# Antibody Fv variants against a MarR family transcriptional regulator

The target, a MarR family transcriptional regulator (residues unprefixed): MKYASETINLMAAFPGREFKMIELVRNATGARELTVRERSAARQGVLRVVKTLEEMGQVCCRPSRPGVRNAVTYFWGKCDMQ

The starting Fv (heavy chain H:, light chain L:, each numbered sequentially): VH: EVQLVQSGAEVKKPGASVKVSCKASGYTKTRYAMHWVRQAPGQGLEWIGGILPALDFTFYRRKFQGRVTMTADTSTSTVYMELSSLRSEDTAVYYCARHDKDFWEFDYWGQGTLVTVSS VL: DVQVTQSPSSLSASVGDRVTITCRSSESPLYISGKDPLSWYLHKPGKAPQLLIYEASTRASGVPDRFSGSGSGTDFTLTISSLQPEDFATYYCQQHYGSTVTFGQGTKVEIK

The two are predicted to dock like this:
């Protein structure tokens, strides 16, 4: 899966550190200057990796408030049980 | 109920390679990591690494980097671990292990595969 | 790398004894508030290891309540409140940090 190595290597190096999607995308693309289309594609690729890891219980997504997309963070670790 | 069945015992000479298989049955729909753990005679458990088939990603303990390769065949629910450049200290029982819900909790273990490296 | 050290390496005990095994790690990873990534396994010769405790103190399904885990940070304890004949085995703690798993060296519990 594209960007899996870049994303996993970053997040696993800092267990418990909260990352925003923009940070994960910058890491995955080497902070290269991208067109709008390229950046959108990279974001979707990184999101697929993070969501797969979340399904496996390795990544937690922590939304701050419903409907606020930019408030969502991701970290290497397990979410709290209820 | 998940069951992990490993390939049979192997006898190898130093410098050879070995490939051990681990087939899962009773699999849930949840994506998974498969880990490999070994125990040499008179020694404790030693983690080798793991594979995340859905991500095409492998992670190896540094000690094994360059000698180990893990692959998966998702169509048969089988994972493989290949260890190359075998030495006598690689003689061990090799286990595959898999989590249920939490990634690092090894709920299911294969029966073990004895690999003997001798002249 | 994270180092994980068990104590003692071996012990002799009788049926009915209270047994305590300790596990110390060189690092304390902060994943989630209050949840330590430490597990305990039982291993008998010729059999696969069996998960006993996860998240430092949670018993796995089907594990008798005589097994309990405690501790946090870098210091953890497995306690067997009343040793039974089937409990003579080697016990391993396991910690994970990042993408690395480390087992303790094991504690062999033998019949006195």
């Amino acid at each position: 899966m594209k960007y899996a190595s870049e994303t996993i290597n970053l997040m696993a190096a800092f267990p418990g550190r909260e990352f925003k999607m923009i940070e994960l995308v910058r890491n995955a693309t080497g902070a290269r200057e991208l067109t709008v289309r390229e950046r959108s594609a990279a974001r979707q690729g990184v999101l697929r990796v993070v969501k797969t890891l979340e399904e496996m219980g390795q990544v937690c997504c922590r939304p701050s408030r419903p409907g606020v997309r930019n408030a969502v963070t991701y970290f290497w670790g397990k979410c709290d049980m209820q | 109920e998940v069951q992990l069945v490993q390939s049979g015992a192997e006898v190898k000479k130093p410098g050879a390679s070995v490939k051990v298989s681990c087939k899962a049955s009773g699999y849930t729909k949840t994506r998974y990591a498969m880990h490999w753990v070994r125990q040499a005679p008179g020694q404790g458990l030693e983690w080798i690494g793991g594979i995340l088939p859905a991500l095409d990603f492998t992670f190896y303990r540094r000690k094994f980097q360059g000698r180990v390769t893990m692959t998966a065949d998702t169509s048969t629910s089988t994972v493989y671990m290949e260890l190359s450049s075998l030495r006598s200290e690689d003689t061990a029982v090799y286990y595959c292990a898999r989590h249920d819900k939490d990634f690092w909790e090894f709920d299911y273990w294969g029966q073990g595969t004895l690999v003997t490296v001798s002249s | 790398d994270v180092q994980v050290t068990q104590s003692p390496s071996s012990l002799s005990a009788s049926v009915g004894d209270r047994v305590t095994i300790t596990c110390r790690s060189s690092e304390s990873p902060l994943y989630i508030s209050g949840k330590d990534p430490l597990s305990w396994y039982l291993h008998k010769p010729g059999k696969a290891p069996q998960l006993l405790i996860y998240e430092a103190s949670t018993r796995a399904s089907g594990v008798p309540d005589r097994f309990s885990g405690s501790g946090s940070g870098t210091d953890f304890t497995l306690t067997i409140s009343s040793l039974q004949p089937e409990d003579f085995a080697t016990y391993y703690c396991q910690q994970h940090y990042g993408s690395t798993v480390t087992f303790g060296q094991g504690t062999k519990v033998e019949i006195k």

Every structure described here, and every gain, loss or lack of change in binding, is computed rather than measured.

1. What does H:Arg31→Ser + H:His99→Arg do to the starting design? The pair is predicted to improve binding and is carried forward in the parent sequence. In CDR-H1, serine gives up arginine's hydrogen bond to target Thr52 and salt bridge with Glu55. In CDR-H3, where histidine only grazes Met56, the longer arginine hydrogen-bonds to the Met56 backbone and to Gln58. H:Lys101 also gains a bond to the Glu55 backbone, while H:Asp102 loses its salt bridge with Lys78. The new bonds may outweigh the losses, but neither replacement can be credited alone.

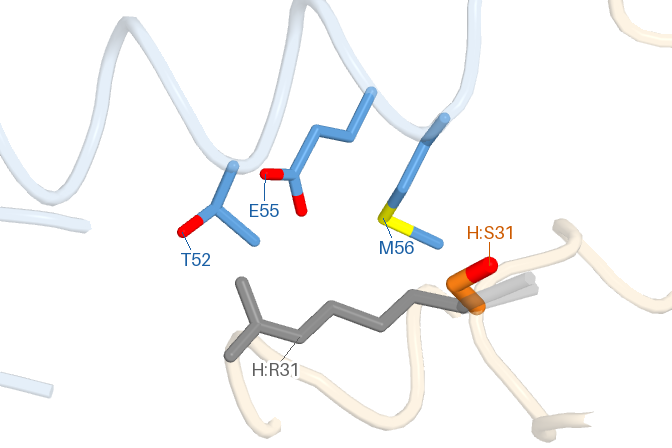
H:Arg31→Ser beside Thr52, Glu55 and Met56, with the old side chain gray, the new one orange and target residues blue. Dashes in these pictures mark polar contacts in a single prediction; the discussion ignores those that don't recur across predictions.

2. How does H:Trp104→Asn fare in CDR-H3? It is predicted to impair binding severely. Tryptophan lies against Gln58, Gly77 and Lys78 and hydrogen-bonds to the Gly57 backbone, whereas asparagine offers only a bond to Gln58. A small amide probably cannot span these target loops as the broad indole does.

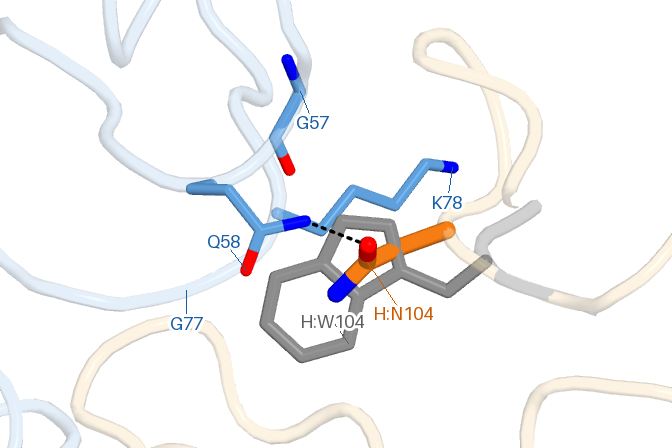
H:Trp104→Asn with target Gly57, Gln58, Gly77 and Lys78.

3. What follows from H:Tyr32→Leu + H:Phe57→Trp? Predicted binding is greatly impaired. In the parent sequence, H:Tyr32 of CDR-H1 skims Met56, and H:Phe57 of CDR-H2 rests on Ser5 and Ile8. The variant cannot be placed reliably on the target, so crowding by the larger ring at H:57 is only a possibility.

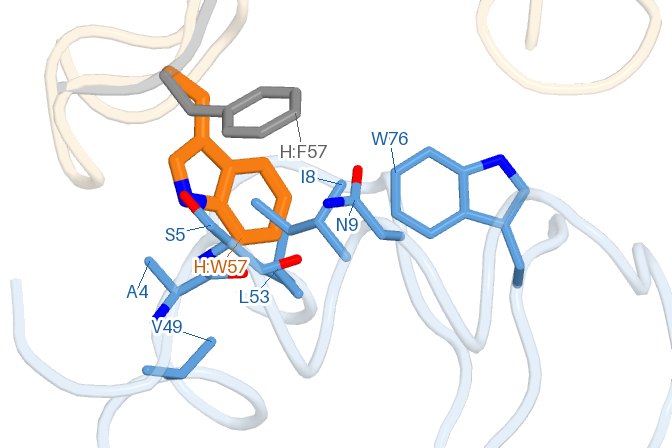
H:Phe57→Trp laid onto the parent's pose, near target Ser5, Ile8, Asn9 and Trp76.

4. And H:Phe57→Met + H:Phe103→Trp? This variant is predicted to impair binding sharply, and it yields no dependable complex. A flexible chain replaces the ring on Ser5 and Ile8, while a bulkier ring enters CDR-H3 beside Lys78. Loss of the flat packing surface at H:57 is a plausible cause, though not an isolated one.

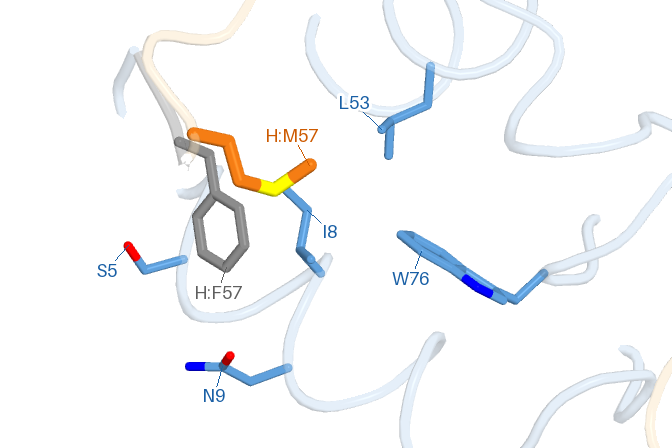
H:Phe57→Met superimposed on the parent's pose, with target Ser5, Ile8, Asn9, Leu53 and Trp76.

5. What is the effect of H:Lys101→Arg + H:Trp104→Tyr? Together they are predicted to impair binding greatly. The parent's lysine bonds to the Glu55 backbone and leans on Met56, and its tryptophan bonds to the Gly57 backbone. Although charge and aromatic character are conserved, the variant's position is too uncertain to show which contacts survive.

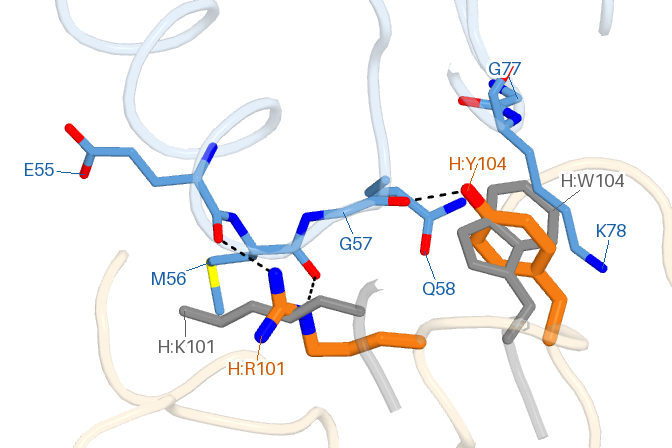
H:Lys101→Arg + H:Trp104→Tyr among target Glu55, Met56, Gly57, Gln58, Gly77 and Lys78.

6. Does H:Leu55→Ile in CDR-H2 make a difference? Yes, it is predicted to impair binding. Leucine contacts Met1, Val49, Thr52 and Leu53, a largely helical, nonpolar patch. Isoleucine keeps all of these and adds Ala4, so the contacts do not explain the decline.

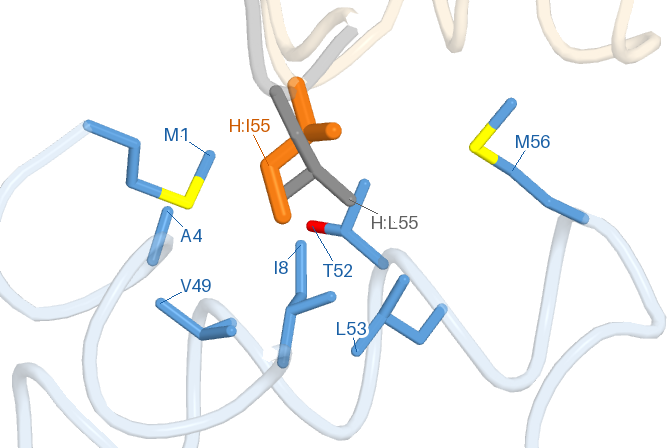
H:Leu55→Ile against target Met1, Ala4, Val49, Thr52 and Leu53.

7. What does H:Lys101→Arg do alone? Predicted binding is essentially unchanged, and lysine stays. Arginine reproduces both the bond to the Glu55 backbone and the contact with Met56, as suits another long hydrogen-bond donor. This points to H:Trp104→Tyr as the likelier source of harm in variant 5.

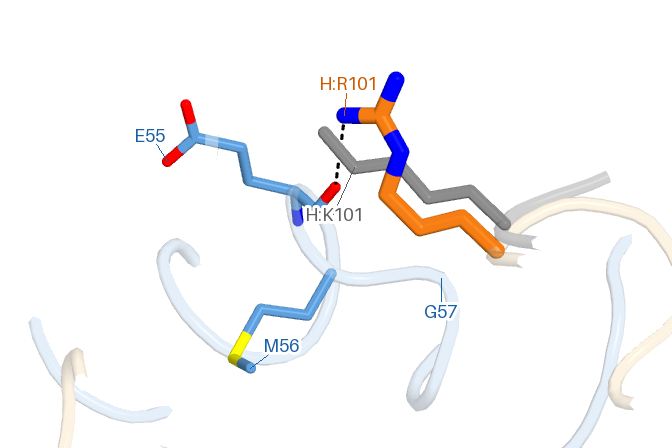
H:Lys101→Arg next to target Glu55, Met56 and Gly57.

8. How does CDR-H3 respond to H:Arg99→Tyr + H:Phe103→Lys? The combination is predicted to impair binding heavily. Tyrosine loses arginine's bonds to the Met56 backbone and Gln58, and H:Lys101 lets go of the Glu55 backbone. Position H:103 hardly reaches Lys78 before or after, so the missing hydrogen bonds seem the better explanation.

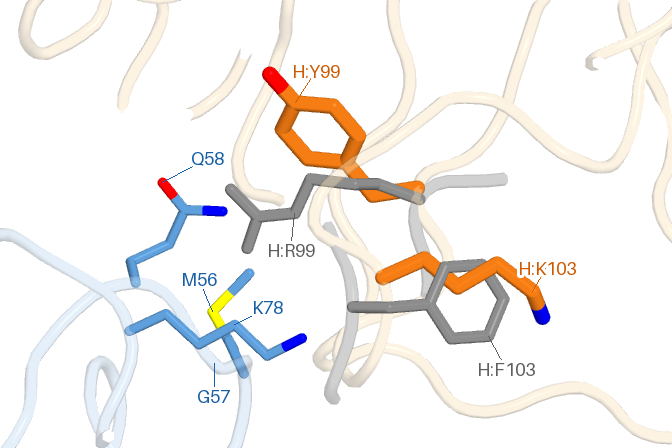
H:Arg99→Tyr + H:Phe103→Lys with target Met56, Gly57, Gln58 and Lys78.

9. What comes of L:Ile32→Glu in CDR-L1? The predicted effect is neutral, and the replacement is not kept. Isoleucine has no lasting target contact, whereas glutamate forms a salt bridge with Arg62 and touches Phe75. It also sits near the negatively charged Asp80, whose repulsion may cancel the gain.

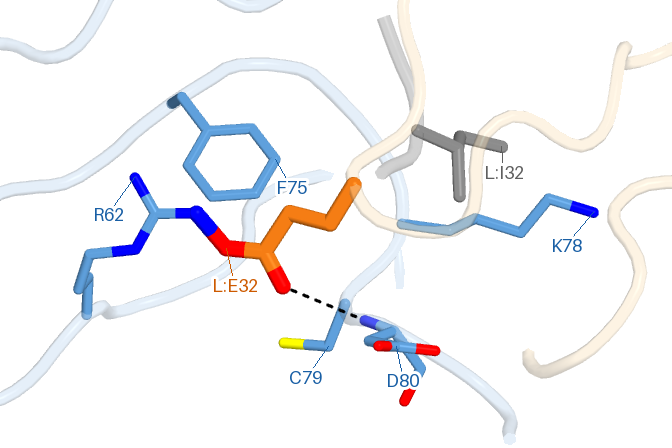
L:Ile32→Glu near target Arg62, Phe75 and Asp80.

10. Where does H:Phe57→Thr + L:Lys35→Leu lead? It is predicted to impair binding severely, with no trustworthy bound arrangement. Threonine removes the ring that covers Ser5 and Ile8, while L:Lys35 has no consistent contact in the parent. The result fits a need for H:Phe57, although each variant replacing it carries a second change.

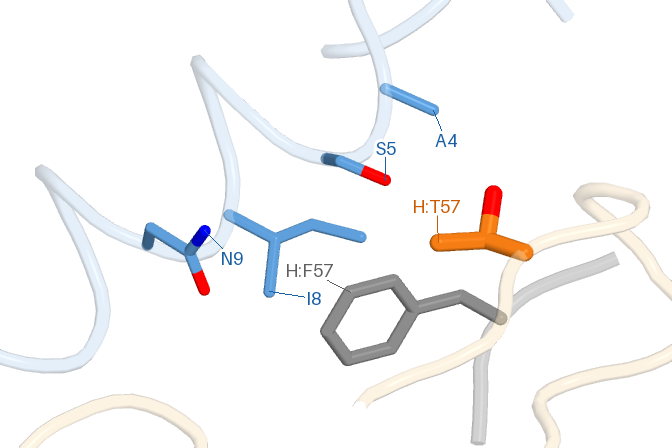
H:Phe57→Thr beside target Ala4, Ser5, Ile8 and Asn9.

11. What about H:Leu55→Phe + H:Phe103→His? This pair is predicted to improve binding and enters the parent sequence. Phenylalanine retains leucine's contacts and extends to Ala4, Ile8 and Met56, while H:103 remains marginal at Lys78. Fuller coverage of the nonpolar patch may outweigh the loss of light-chain contacts with Pro15 and Trp76, though histidine could also contribute.

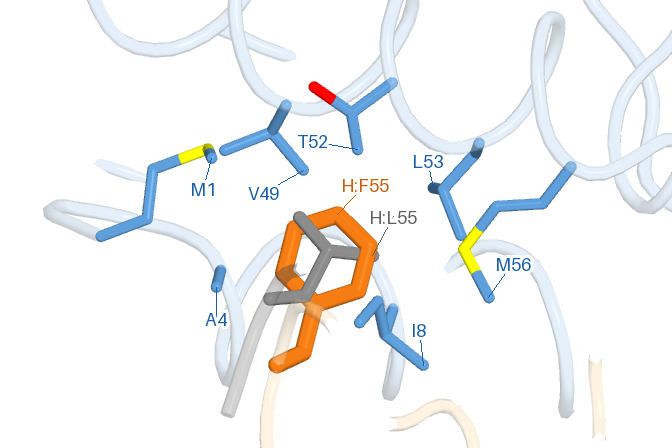
H:Leu55→Phe among target Met1, Ala4, Ile8, Val49, Thr52, Leu53 and Met56.

12. How does H:Phe55→Pro + L:Ile32→Asn compare? Binding is predicted to be greatly impaired, and no reliable placement emerges. L:Ile32 has no regular contact to lose, so suspicion falls on proline, which removes the ring from the nonpolar patch and may distort the CDR-H2 backbone.

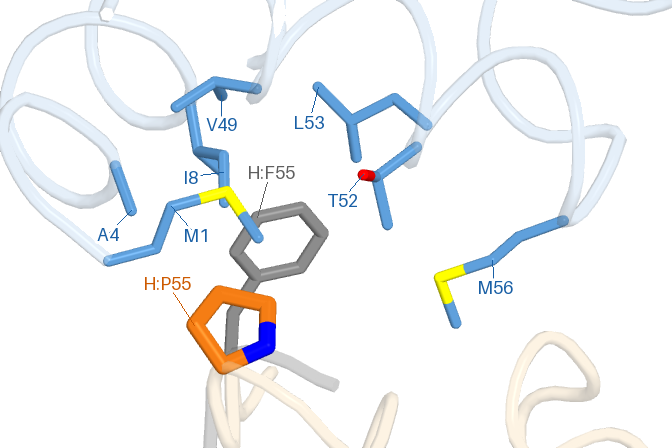
H:Phe55→Pro laid onto the parent's pose, facing target Met1, Ile8, Leu53 and Met56.

13. What results from H:Phe55→Val + L:Gly34→Ser? Predicted binding stays about level, and the parent sequence stands. Valine holds Met1, Thr52 and Leu53 but misses the rest of the patch. In CDR-L1, serine hydrogen-bonds to Asp80, which glycine only brushes, and L:Gly98 regains its backbone bond to Trp76. These gains may offset the smaller side chain, or valine may simply suffice.

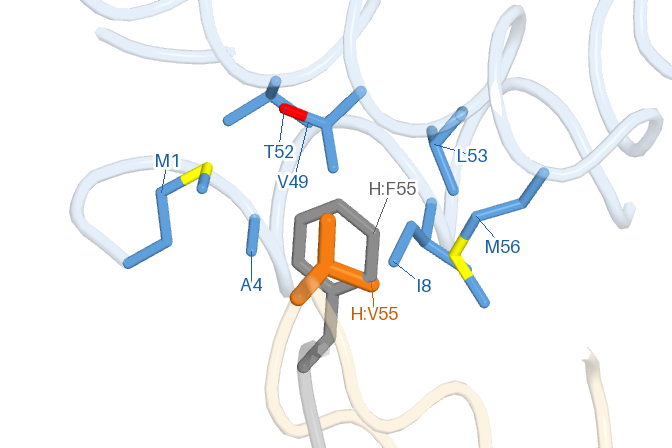
H:Phe55→Val with target Met1, Ile8, Thr52, Leu53 and Met56.

14. Does H:Phe59→Leu in CDR-H2 matter? It is predicted to impair binding strongly. Phenylalanine makes no persistent target contact in the parent, and the variant has no credible bound structure, so contacts give no explanation. The ring may support the shape of the neighboring binder loops.

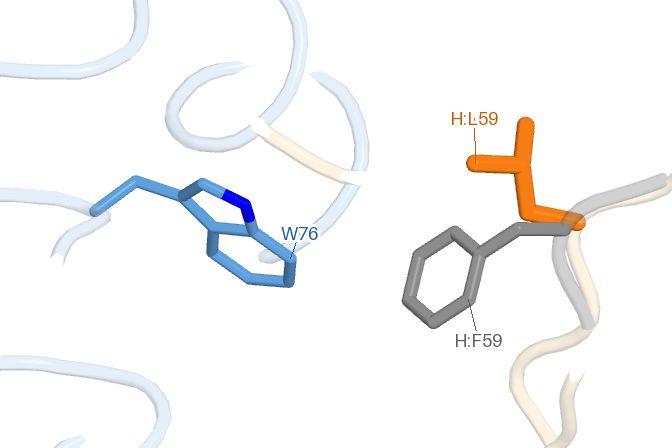
H:Phe59→Leu overlaid on the parent's pose, near target Trp76.

15. What happens with H:Phe55→Gly? A large impairment of binding is predicted, and the complex becomes uncertain. Glycine has no side chain to lay against Ile8, Val49, Leu53 and their neighbors, and it may loosen the loop. This single replacement suggests that H:55 needs some hydrophobic bulk.

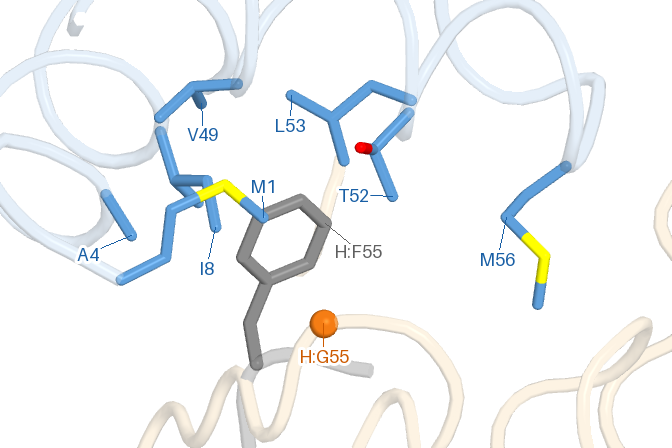
H:Phe55→Gly opposite target Met1, Ile8, Val49, Leu53 and Met56.

16. How does H:Pro53→Leu + H:Lys101→Asn turn out? The variant is predicted to impair binding sharply, despite some added contacts elsewhere. Asparagine still touches Met56 but loses lysine's packing and backbone bond at Glu55, probably because it is too short. H:53 only grazes Met56 either way, although removing proline could also reshape CDR-H2.

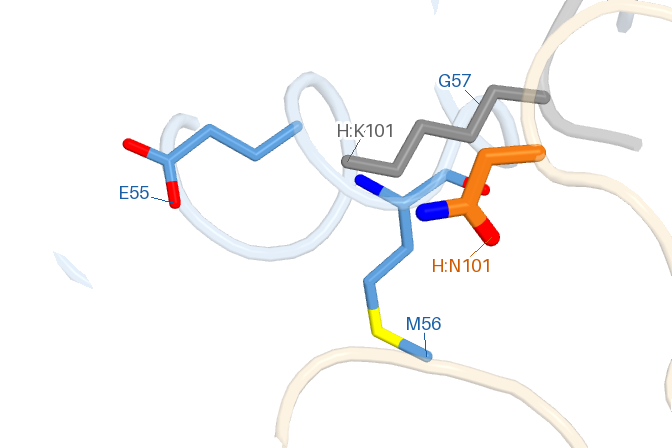
H:Lys101→Asn alongside target Glu55, Met56 and Gly57.

17. What do H:Leu52→Asp + L:Ser33→Tyr do together? They are predicted to impair binding severely, leaving no well-defined complex. H:Leu52 sits against Met56, where burying a carboxylate would probably be costly. L:Ser33 lies at the edge of Arg62 and Asp80, where tyrosine might not fit. Either could be responsible.

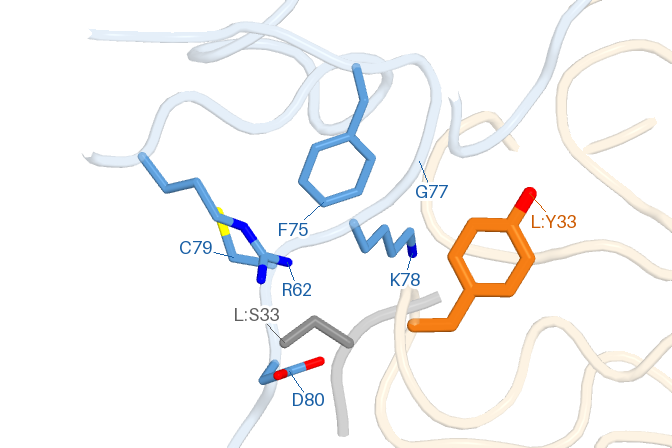
L:Ser33→Tyr near target Arg62, Phe75, Lys78 and Asp80.

18. What is the effect of L:Tyr31→His in CDR-L1? It is predicted to improve binding and is kept. Tyrosine only skims Phe75, Gly77 and Lys78, whereas histidine settles against Pro15 and Gly16 and makes a backbone-to-backbone hydrogen bond with Lys78. The smaller ring may let the loop seat more closely, even though L:Glu55 now lies near the like charge of Asp80.

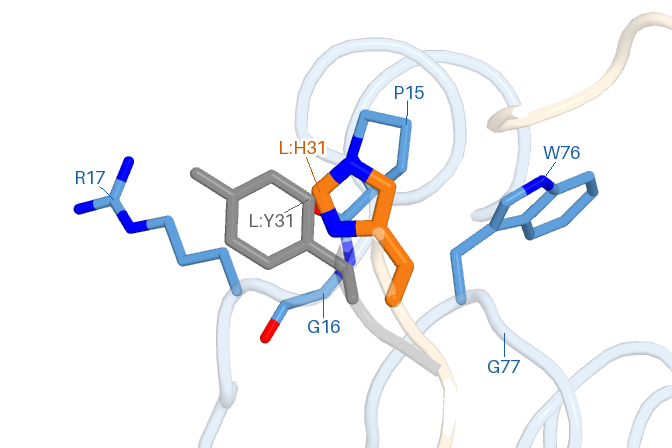
L:Tyr31→His with target Pro15, Gly16, Arg17, Trp76 and Gly77.

The best design overall is variant 18, which carries H:Arg31→Ser + H:Leu55→Phe + H:His99→Arg + H:Phe103→His + L:Tyr31→His. Its interface is modelled with confidence, and it is predicted to bind far better than the start.

Its sequence: VH: EVQLVQSGAEVKKPGASVKVSCKASGYTKTSYAMHWVRQAPGQGLEWIGGILPAFDFTFYRRKFQGRVTMTADTSTSTVYMELSSLRSEDTAVYYCARRDKDHWEFDYWGQGTLVTVSS VL: DVQVTQSPSSLSASVGDRVTITCRSSESPLHISGKDPLSWYLHKPGKAPQLLIYEASTRASGVPDRFSGSGSGTDFTLTISSLQPEDFATYYCQQHYGSTVTFGQGTKVEIK

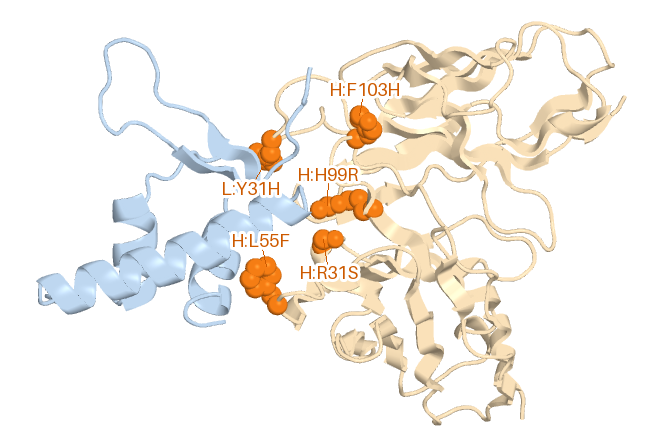
The whole final complex, with the target pale blue, the binder pale orange and side chains that differ from the start as orange spheres.

Against this target, the predictions favor hydrophobic CDR-H2 side chains on the helical surface: H:Leu52 on Met56, H:Phe57 on Ile8 and Asn9, and H:Phe55 across the patch around Val49 and Leu53. Valine also serves at H:55 when accompanied by L:Ser34. H:Phe59, which meets Trp76 in the final complex, is preferred over leucine.

Along target Glu55 to Gln58, they favor long hydrogen-bond donors from CDR-H3: arginine at H:99, lysine or arginine at H:101, and tryptophan at H:104, whose ring also reaches Gly77 and Lys78. In the light chain, histidine at L:31 suits the Pro15 loop, and L:Glu55 pairs with Lys78.

The predictions argue most directly against glycine or isoleucine at H:55, leucine at H:59 and asparagine at H:104. Paired replacements also caution against altering H:Phe57 or H:Arg99, shortening H:Lys101 or putting a charge at H:52. An added salt bridge to Arg62 brings no predicted gain when the acidic side chain also lies near Asp80.